# Substitutions in a nanobody against a fungal YABBY domain protein

Target, a YABBY protein C-terminal domain-containing protein from Agaricomycetes: MAPTTTTKAATQKPAKKTKSTGGGGRKKLTPFNKFMQTEMQRLKEDEPDLQHKERFKLATANWKHAPENPKKVA

Starting nanobody: QVQLVESGGGLVQAGGSLRLSCAASGFTSGIFGTAWFRRAPGKEREFVAAIHGVRDLTFYTDSVKGRFTISRDHAKNTVSLQMNSLRPEDTAVYYCATKGYGTRYSYWGQGTRVTVSA

Predicted structure:
């Protein structure tokens, strides 16, 4: 199966592409989101034997001790 | 300076149990994660189980879930692997390995042999 889709993709085209809908950028700027992007990439290299879901669980636990976290746990 | 000493391997019948231990010494910067890997005859080394962080998050490969339990004694700096309901396919040399934060597993023990007879 692959197709991206359904034959309806063309009707959605305008909603997919506008820069003005890029308001999600605010959410991507949080310290947590920035930490998670870097940490997930690091864990993919350092923990190749873990599944993505397992690396996510570890990264979330690591956030609790990260210096970037204003509420970090020692 | 840094040492990992594995113990607890041996010969056991299928259905039996063994407990492996990995004692770490010489680590001044702390250990972020400890894992067990195994290498069966004629096969590549594979991941078995890991324990990470101060909250002891545990991870297991699917084939050992429910049978193996990894645990850590923080006071003794020792990690154990309790292996129950052993099967002949668990026969391998088992290695413990440790890592710091942000690194791959960089310290490895010598291995301890586990043989499970039918």
């Amino acid at each position: 199966m692959a197709p991206t889709t359904t034959t309806k993709a063309a009707t959605q085209k305008p909603a997919k592409k506008t820069k003005s809908t890029g308001g999600g950028g605010r959410k991507k700027l949080t310290p947590f989101n920035k930490f998670m992007q870097t940490e997930m990439q690091r864990l993919k290299e350092d923990e190749p034997d873990l599944q993505h879901k397992e690396r996510f669980k570890l990264a979330t636990a690591n956030w609790k001790h990260a210096p970037e976290n204003p509420k970090k746990v020692a | 300076q840094v040492q990992l000493v594995e113990s607890g391997g041996g010969l056991v019948q299928a259905g039996g149990s063994l407990r492996l231990s990995c004692a770490a010494s010489g680590f001044t910067s702390g250990i972020f994660g400890t894992a067990w890997f195994r290498r069966a005859p004629g096969k590549e080394r594979e991941f078995v189980a890991a324990i990470h962080g101060v909250r002891d998050l545990t991870f297991y490969t699917d084939s050992v879930k429910g049978r193996f339990t990894i645990s850590r004694d923080h006071a003794k700096n020792t990690v154990s692997l309790q292996m129950n309901s052993l099967r002949p396919e668990d026969t391998a040399v088992y290695y413990c390995a440790t890592k710091g934060y942000g690194t791959r597993y960089s310290y490895w023990g010598q291995g301890t042999r586990v043989t499970v007879s039918a």

The target site combined a charged helix (E39, R42, E45, D46), a loop (E47, D49, L50) and a helical stretch where nonpolar L58 and A61 lay among E54, K57, N62, K64 and H65.

All structures and binding changes were computed predictions, not laboratory observations. Each candidate was compared with the template, the best design so far. Numbering is sequential rather than by an antibody scheme, and residues below are the nanobody's unless assigned to the target.

## T103Y

T103 in CDR3 made a backbone hydrogen bond to target D46. Placed in the template, T103Y shifted predicted binding very unfavorably. No reliable pose emerged, perhaps because the ring was too bulky.

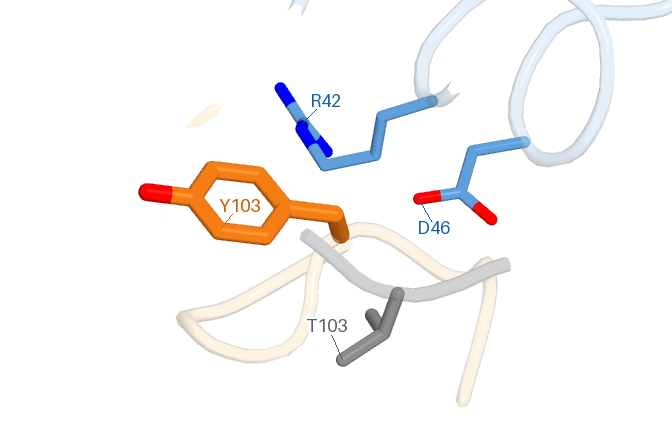
T103Y with target R42 and D46, showing the old side chain in gray, the new in orange and target residues in blue. In every panel, a dashed line is a polar contact in that particular model; some don't hold up in repeat predictions, and the text doesn't count them.

## G53R

G53 in CDR2 had no lasting target contact. Once G53R was adopted, the nanobody was predicted to bind more tightly, and this became the template.

Arginine made no lasting contact either, but V54 gained packing against target A61, and L57 against target K57. F32 left target L58, while H52's packing and Y105's hydrogen bond to target E47 disappeared. Replacing flexible glycine may have reshaped the loop.

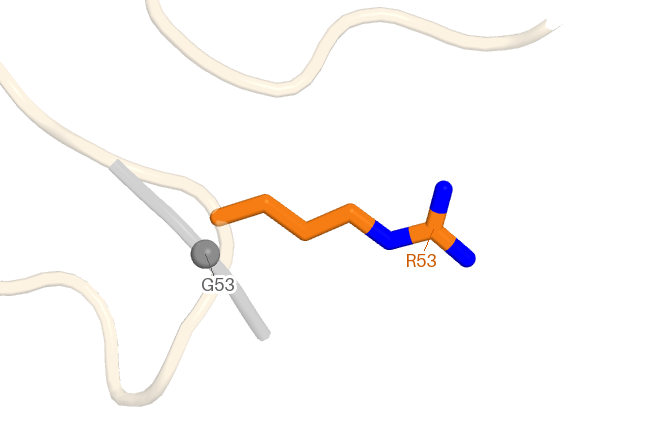
G53R, with no target residue near enough to draw.

## V54L

V54 in CDR2 rested against target A61 and H65. With V54L applied, predicted binding was greatly reduced. No convincing complex formed, suggesting little room for a longer side chain.

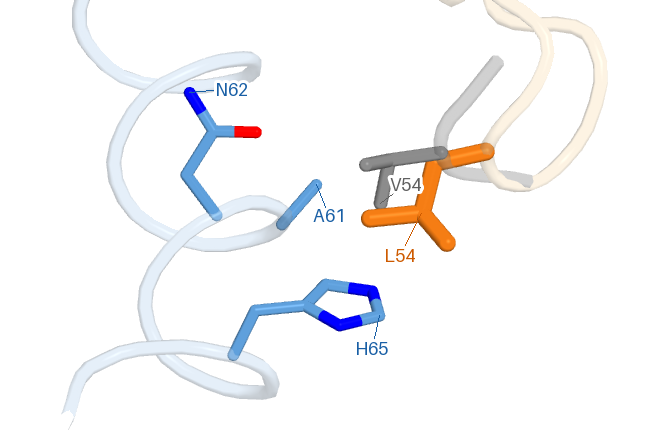
V54L with target A61, N62 and H65.

## H52Q/T103H

H52 in CDR2 touched target L58, and T103 had its backbone hydrogen bond to target D46. The pair was predicted to be strongly affinity-lowering. The pose became uncertain, and either substitution could have been responsible.

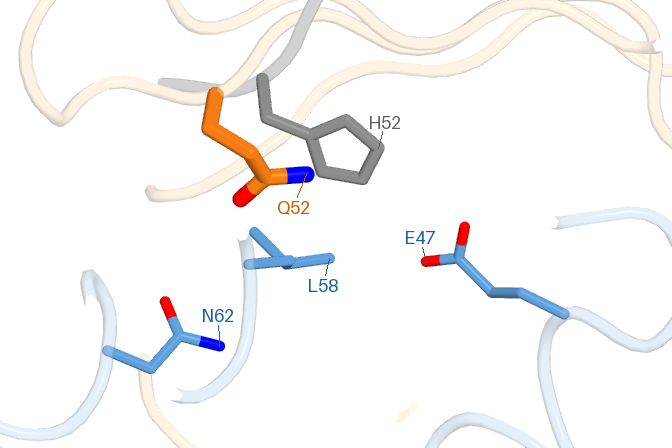
H52Q with target E47, L58 and N62.

## Y105F

Y105 in CDR3 only grazed target E47. The Y105F candidate's modelled grip was far looser. It had no dependable pose, a cost for removing one hydroxyl that the faint contact did not explain.

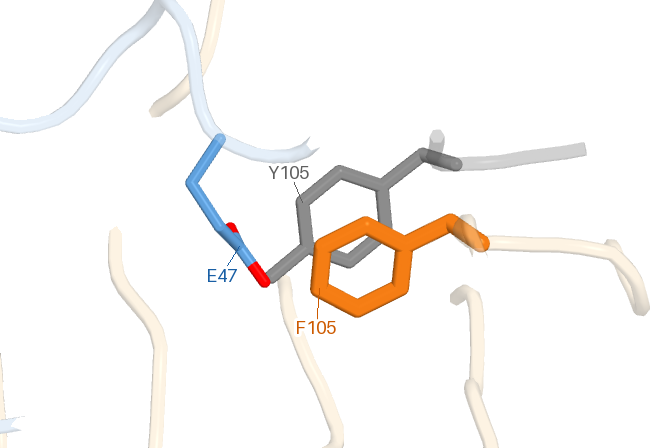
Y105F with target E47.

## G30S/R104G

G30 in CDR1 had no regular target partner. R104 in CDR3 formed a salt bridge with target E45, hydrogen-bonded to its backbone and leaned on target D46. With G30S/R104G, predicted affinity fell sharply.

S30 found no partner, G104 merely brushed target D46, and framework F37 left target D49. Losing arginine beside this acidic patch was the likelier cause.

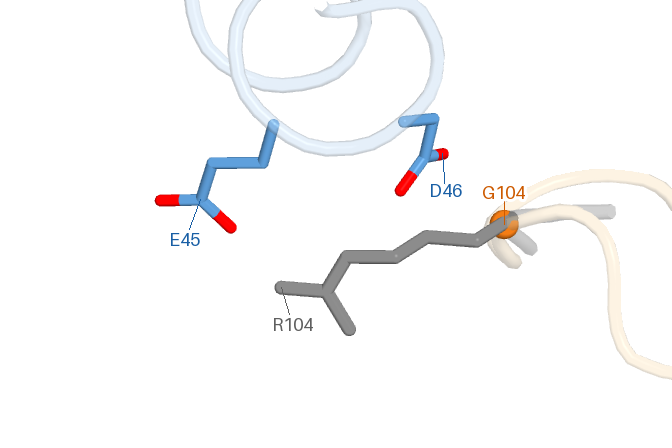
R104G with target E45 and D46.

## G30S/H52Y

G30 lacked a stable contact, while H52 lay against target L58. In the template, G30S/H52Y shifted predicted binding favorably, and both were carried forward.

Y52 hydrogen-bonded to target E47 and packed against target E47, L50 and L58, while F32 regained target L58. Tyrosine's ring and hydroxyl plausibly suited this partly nonpolar, partly acidic surface. S30 remained unengaged, though an indirect contribution could not be excluded.

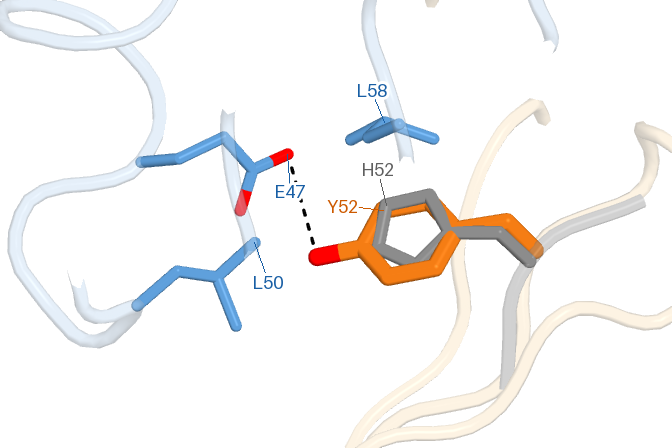
H52Y with target E47, L50 and L58.

## R53K/T103S

R53 had no persistent contact, and T103 now only skimmed target D46. With R53K/T103S in place, the nanobody was predicted to bind about as before, so the template stayed. K53 remained free, and S103 made a backbone hydrogen bond to target D46. Both substitutions conserved the chemistry, which probably explained the tolerance.

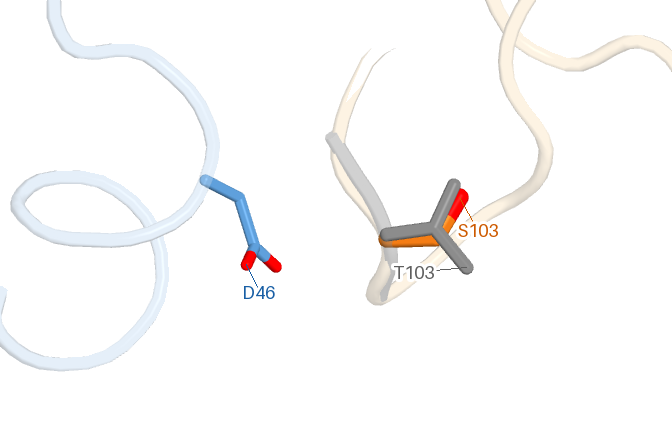
T103S with target D46.

## Y101R

Y101 in CDR3 hydrogen-bonded to target E39 and R42 and packed against the latter. With Y101R applied, predicted binding was roughly maintained, and the template kept tyrosine.

R101 put positive charge beside target R42, and F32 lost target N62. These contacts did not explain why the change cost so little.

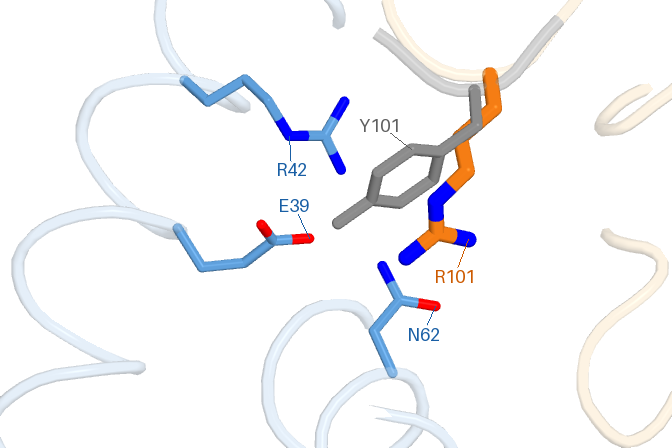
Y101R with target E39, R42 and N62.

## R104G

R104 hydrogen-bonded to the backbone of target E45 and rested on target D46. Alone, R104G was predicted to be affinity-lowering. Glycine held neither contact, supporting the inference that it had contributed to the G30S/R104G decline.

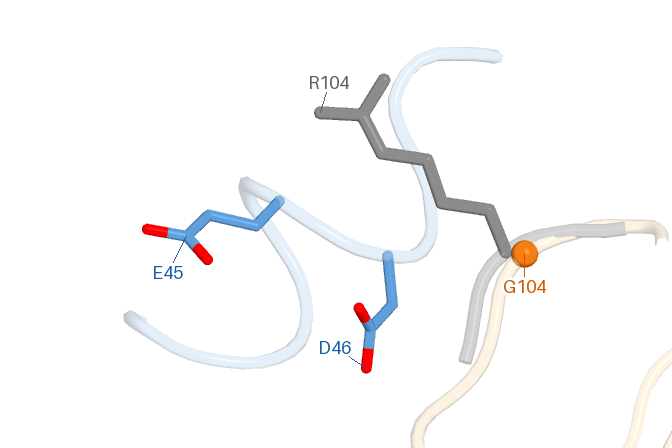
R104G with target E45 and D46.

## Y52W/R104P

Y52 engaged target E47, L50 and L58, and R104 engaged target E45 and D46. This candidate's computed grip was much looser. It could not be placed reliably. Tryptophan may have crowded the site, or proline may have distorted CDR3 while removing arginine's contacts.

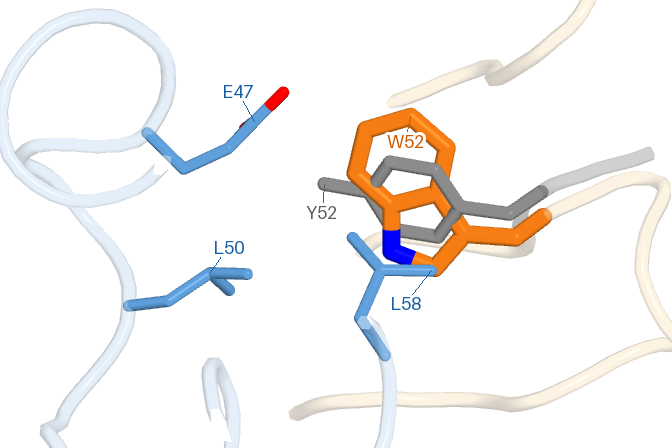
Y52W with target E47, L50 and L58.

## Y52N/L57R

Y52 spanned target E47, L50 and L58, while L57 in CDR2 touched target K57 and L58. With Y52N/L57R, predicted affinity fell steeply. No trustworthy pose resulted. Both substitutions may have removed nonpolar cover from target L58, and arginine may have repelled target K57.

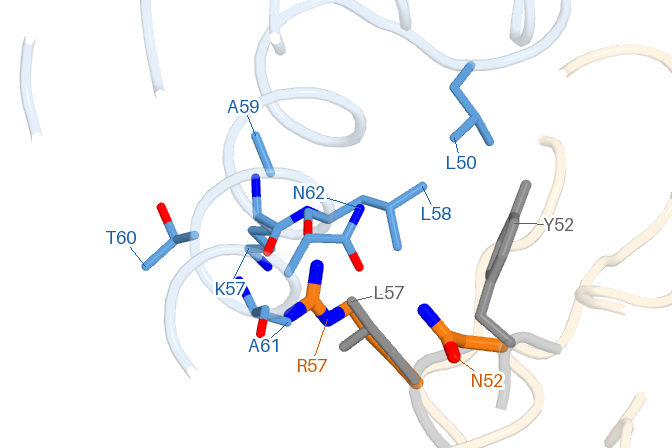
Y52N/L57R laid onto the template's pose, with target L50 and K57 through N62.

## R55E/G102R

R55 in CDR2 pressed against the similarly charged target K64, and G102 in CDR3 scarcely reached target R42 and D46. Together, the substitutions shifted predicted binding favorably, giving a new template.

E55 formed a salt bridge with target K64, plausibly turning repulsion into attraction. R102 packed against target R42 despite their like charges. Y101 exchanged its hydrogen bond to target R42 for a backbone one and replaced F32 against target N62.

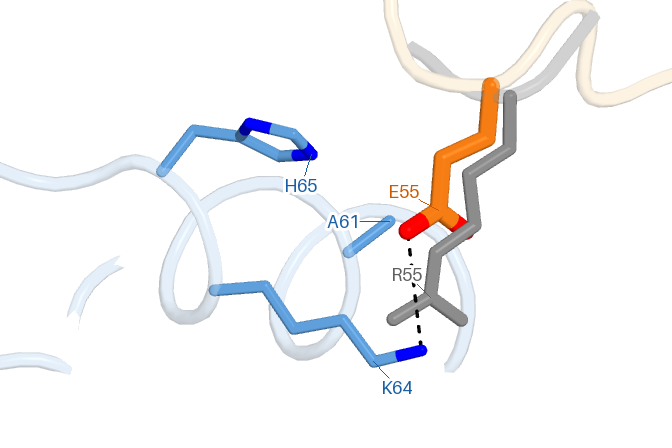
R55E with target A61, K64 and H65.

## R102G/T103S

R102 lay against target R42, and T103 lightly touched target D46. With R102G/T103S in place, the nanobody was expected to bind much as before, and the template stood.

G102 grazed target R42 and D46, S103 grazed the latter, and Y101 reverted to its earlier contacts. R102 thus seemed dispensable, pointing to E55 for the preceding gain, although R55E was not tested alone.

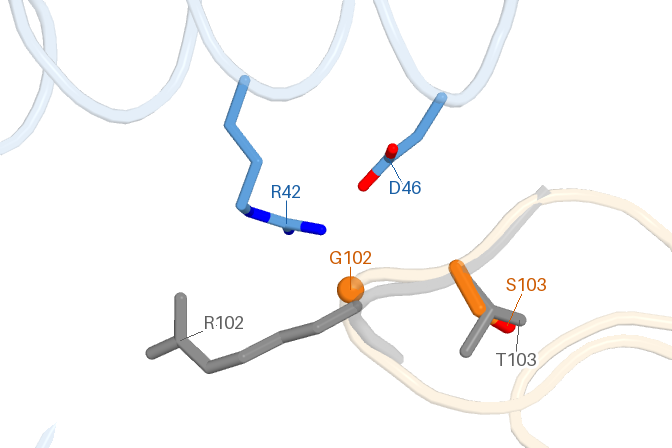
R102G/T103S with target R42 and D46.

## L57E/R102K

L57 contacted target L58, and R102 contacted target R42. With L57E/R102K applied, modelled binding was essentially maintained, and neither was kept.

E57 made a salt bridge with target K57 and, like E55, packed against target A61. K102 still touched target R42. The new charge pair may have offset the lost leucine contact.

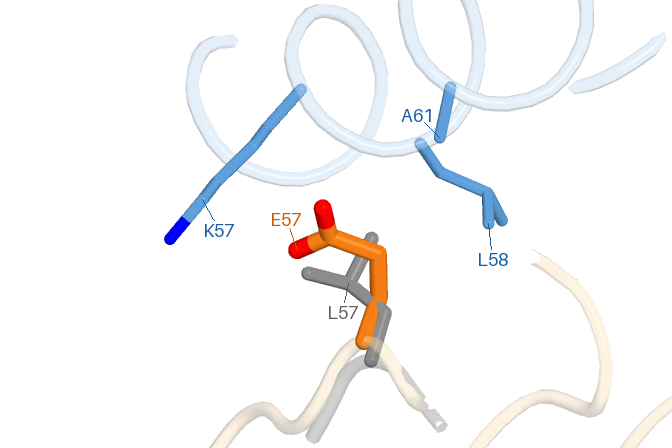
L57E with target K57, L58 and A61.

## Y52R/F59N

Y52 engaged target E47 and L58, while framework F59 covered target L50, E54, K57 and L58. Y52R/F59N was predicted to be affinity-lowering and was set aside.

R52 formed a salt bridge with target E47 and still touched target L58, but N59 retained only target L50 and E54. F32, F37 and Y101 also lost contacts. New polar interactions from D62, R102 and R104 apparently could not replace the aromatic packing.

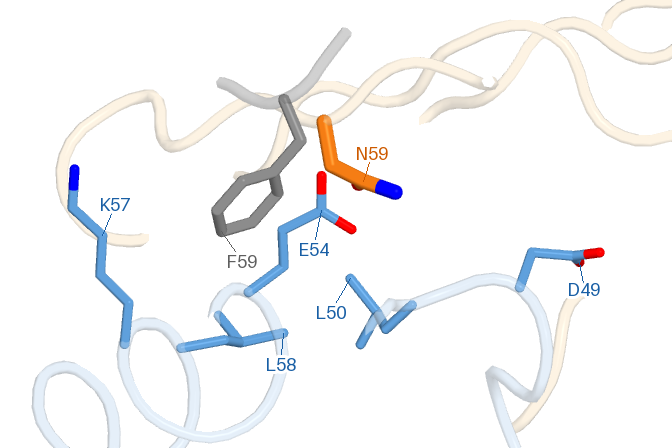
F59N with target D49, L50, E54, K57 and L58.

## G30S/H52Y/G53R/R55E/G102R

The best design carried these substitutions and was predicted, with a confident interface, to bind far better than the start: QVQLVESGGGLVQAGGSLRLSCAASGFTSSIFGTAWFRRAPGKEREFVAAIYRVEDLTFYTDSVKGRFTISRDHAKNTVSLQMNSLRPEDTAVYYCATKGYRTRYSYWGQGTRVTVSA

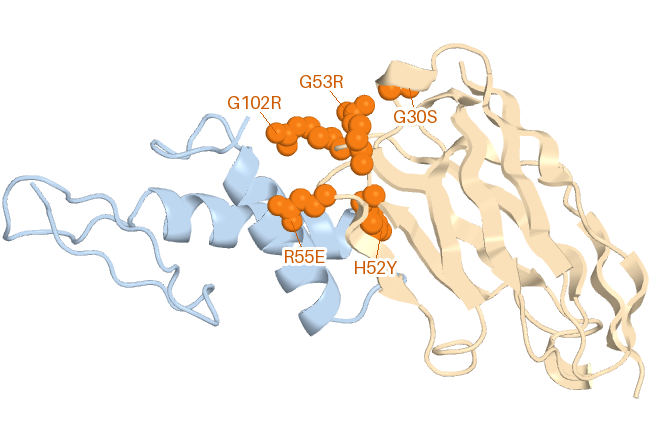
The final complex, with the target pale blue, the nanobody pale orange and substituted side chains as orange spheres.

## What this target wants

The predictions favored an aromatic core: F32, Y52 and F59 around target L58, with F37 and F47 on target D49. Complementary polar groups surrounded it, with Y52 and K99 meeting target E47, acidic E55 meeting target K64, and R104 lying by target E45 and D46.

They also favored compact valine at 54, tyrosine at 105, threonine or serine at 103, and arginine over glycine at 53, where lysine seemed acceptable. Positions 101 and 102 were more permissive, and 57 accepted leucine or glutamate.

The predictions argued against added bulk at 54 or 103, removing R104 and dropping Y105's hydroxyl. Replacing Y52 or F59, or placing arginine at 57, also looked risky, though that evidence came only from paired substitutions.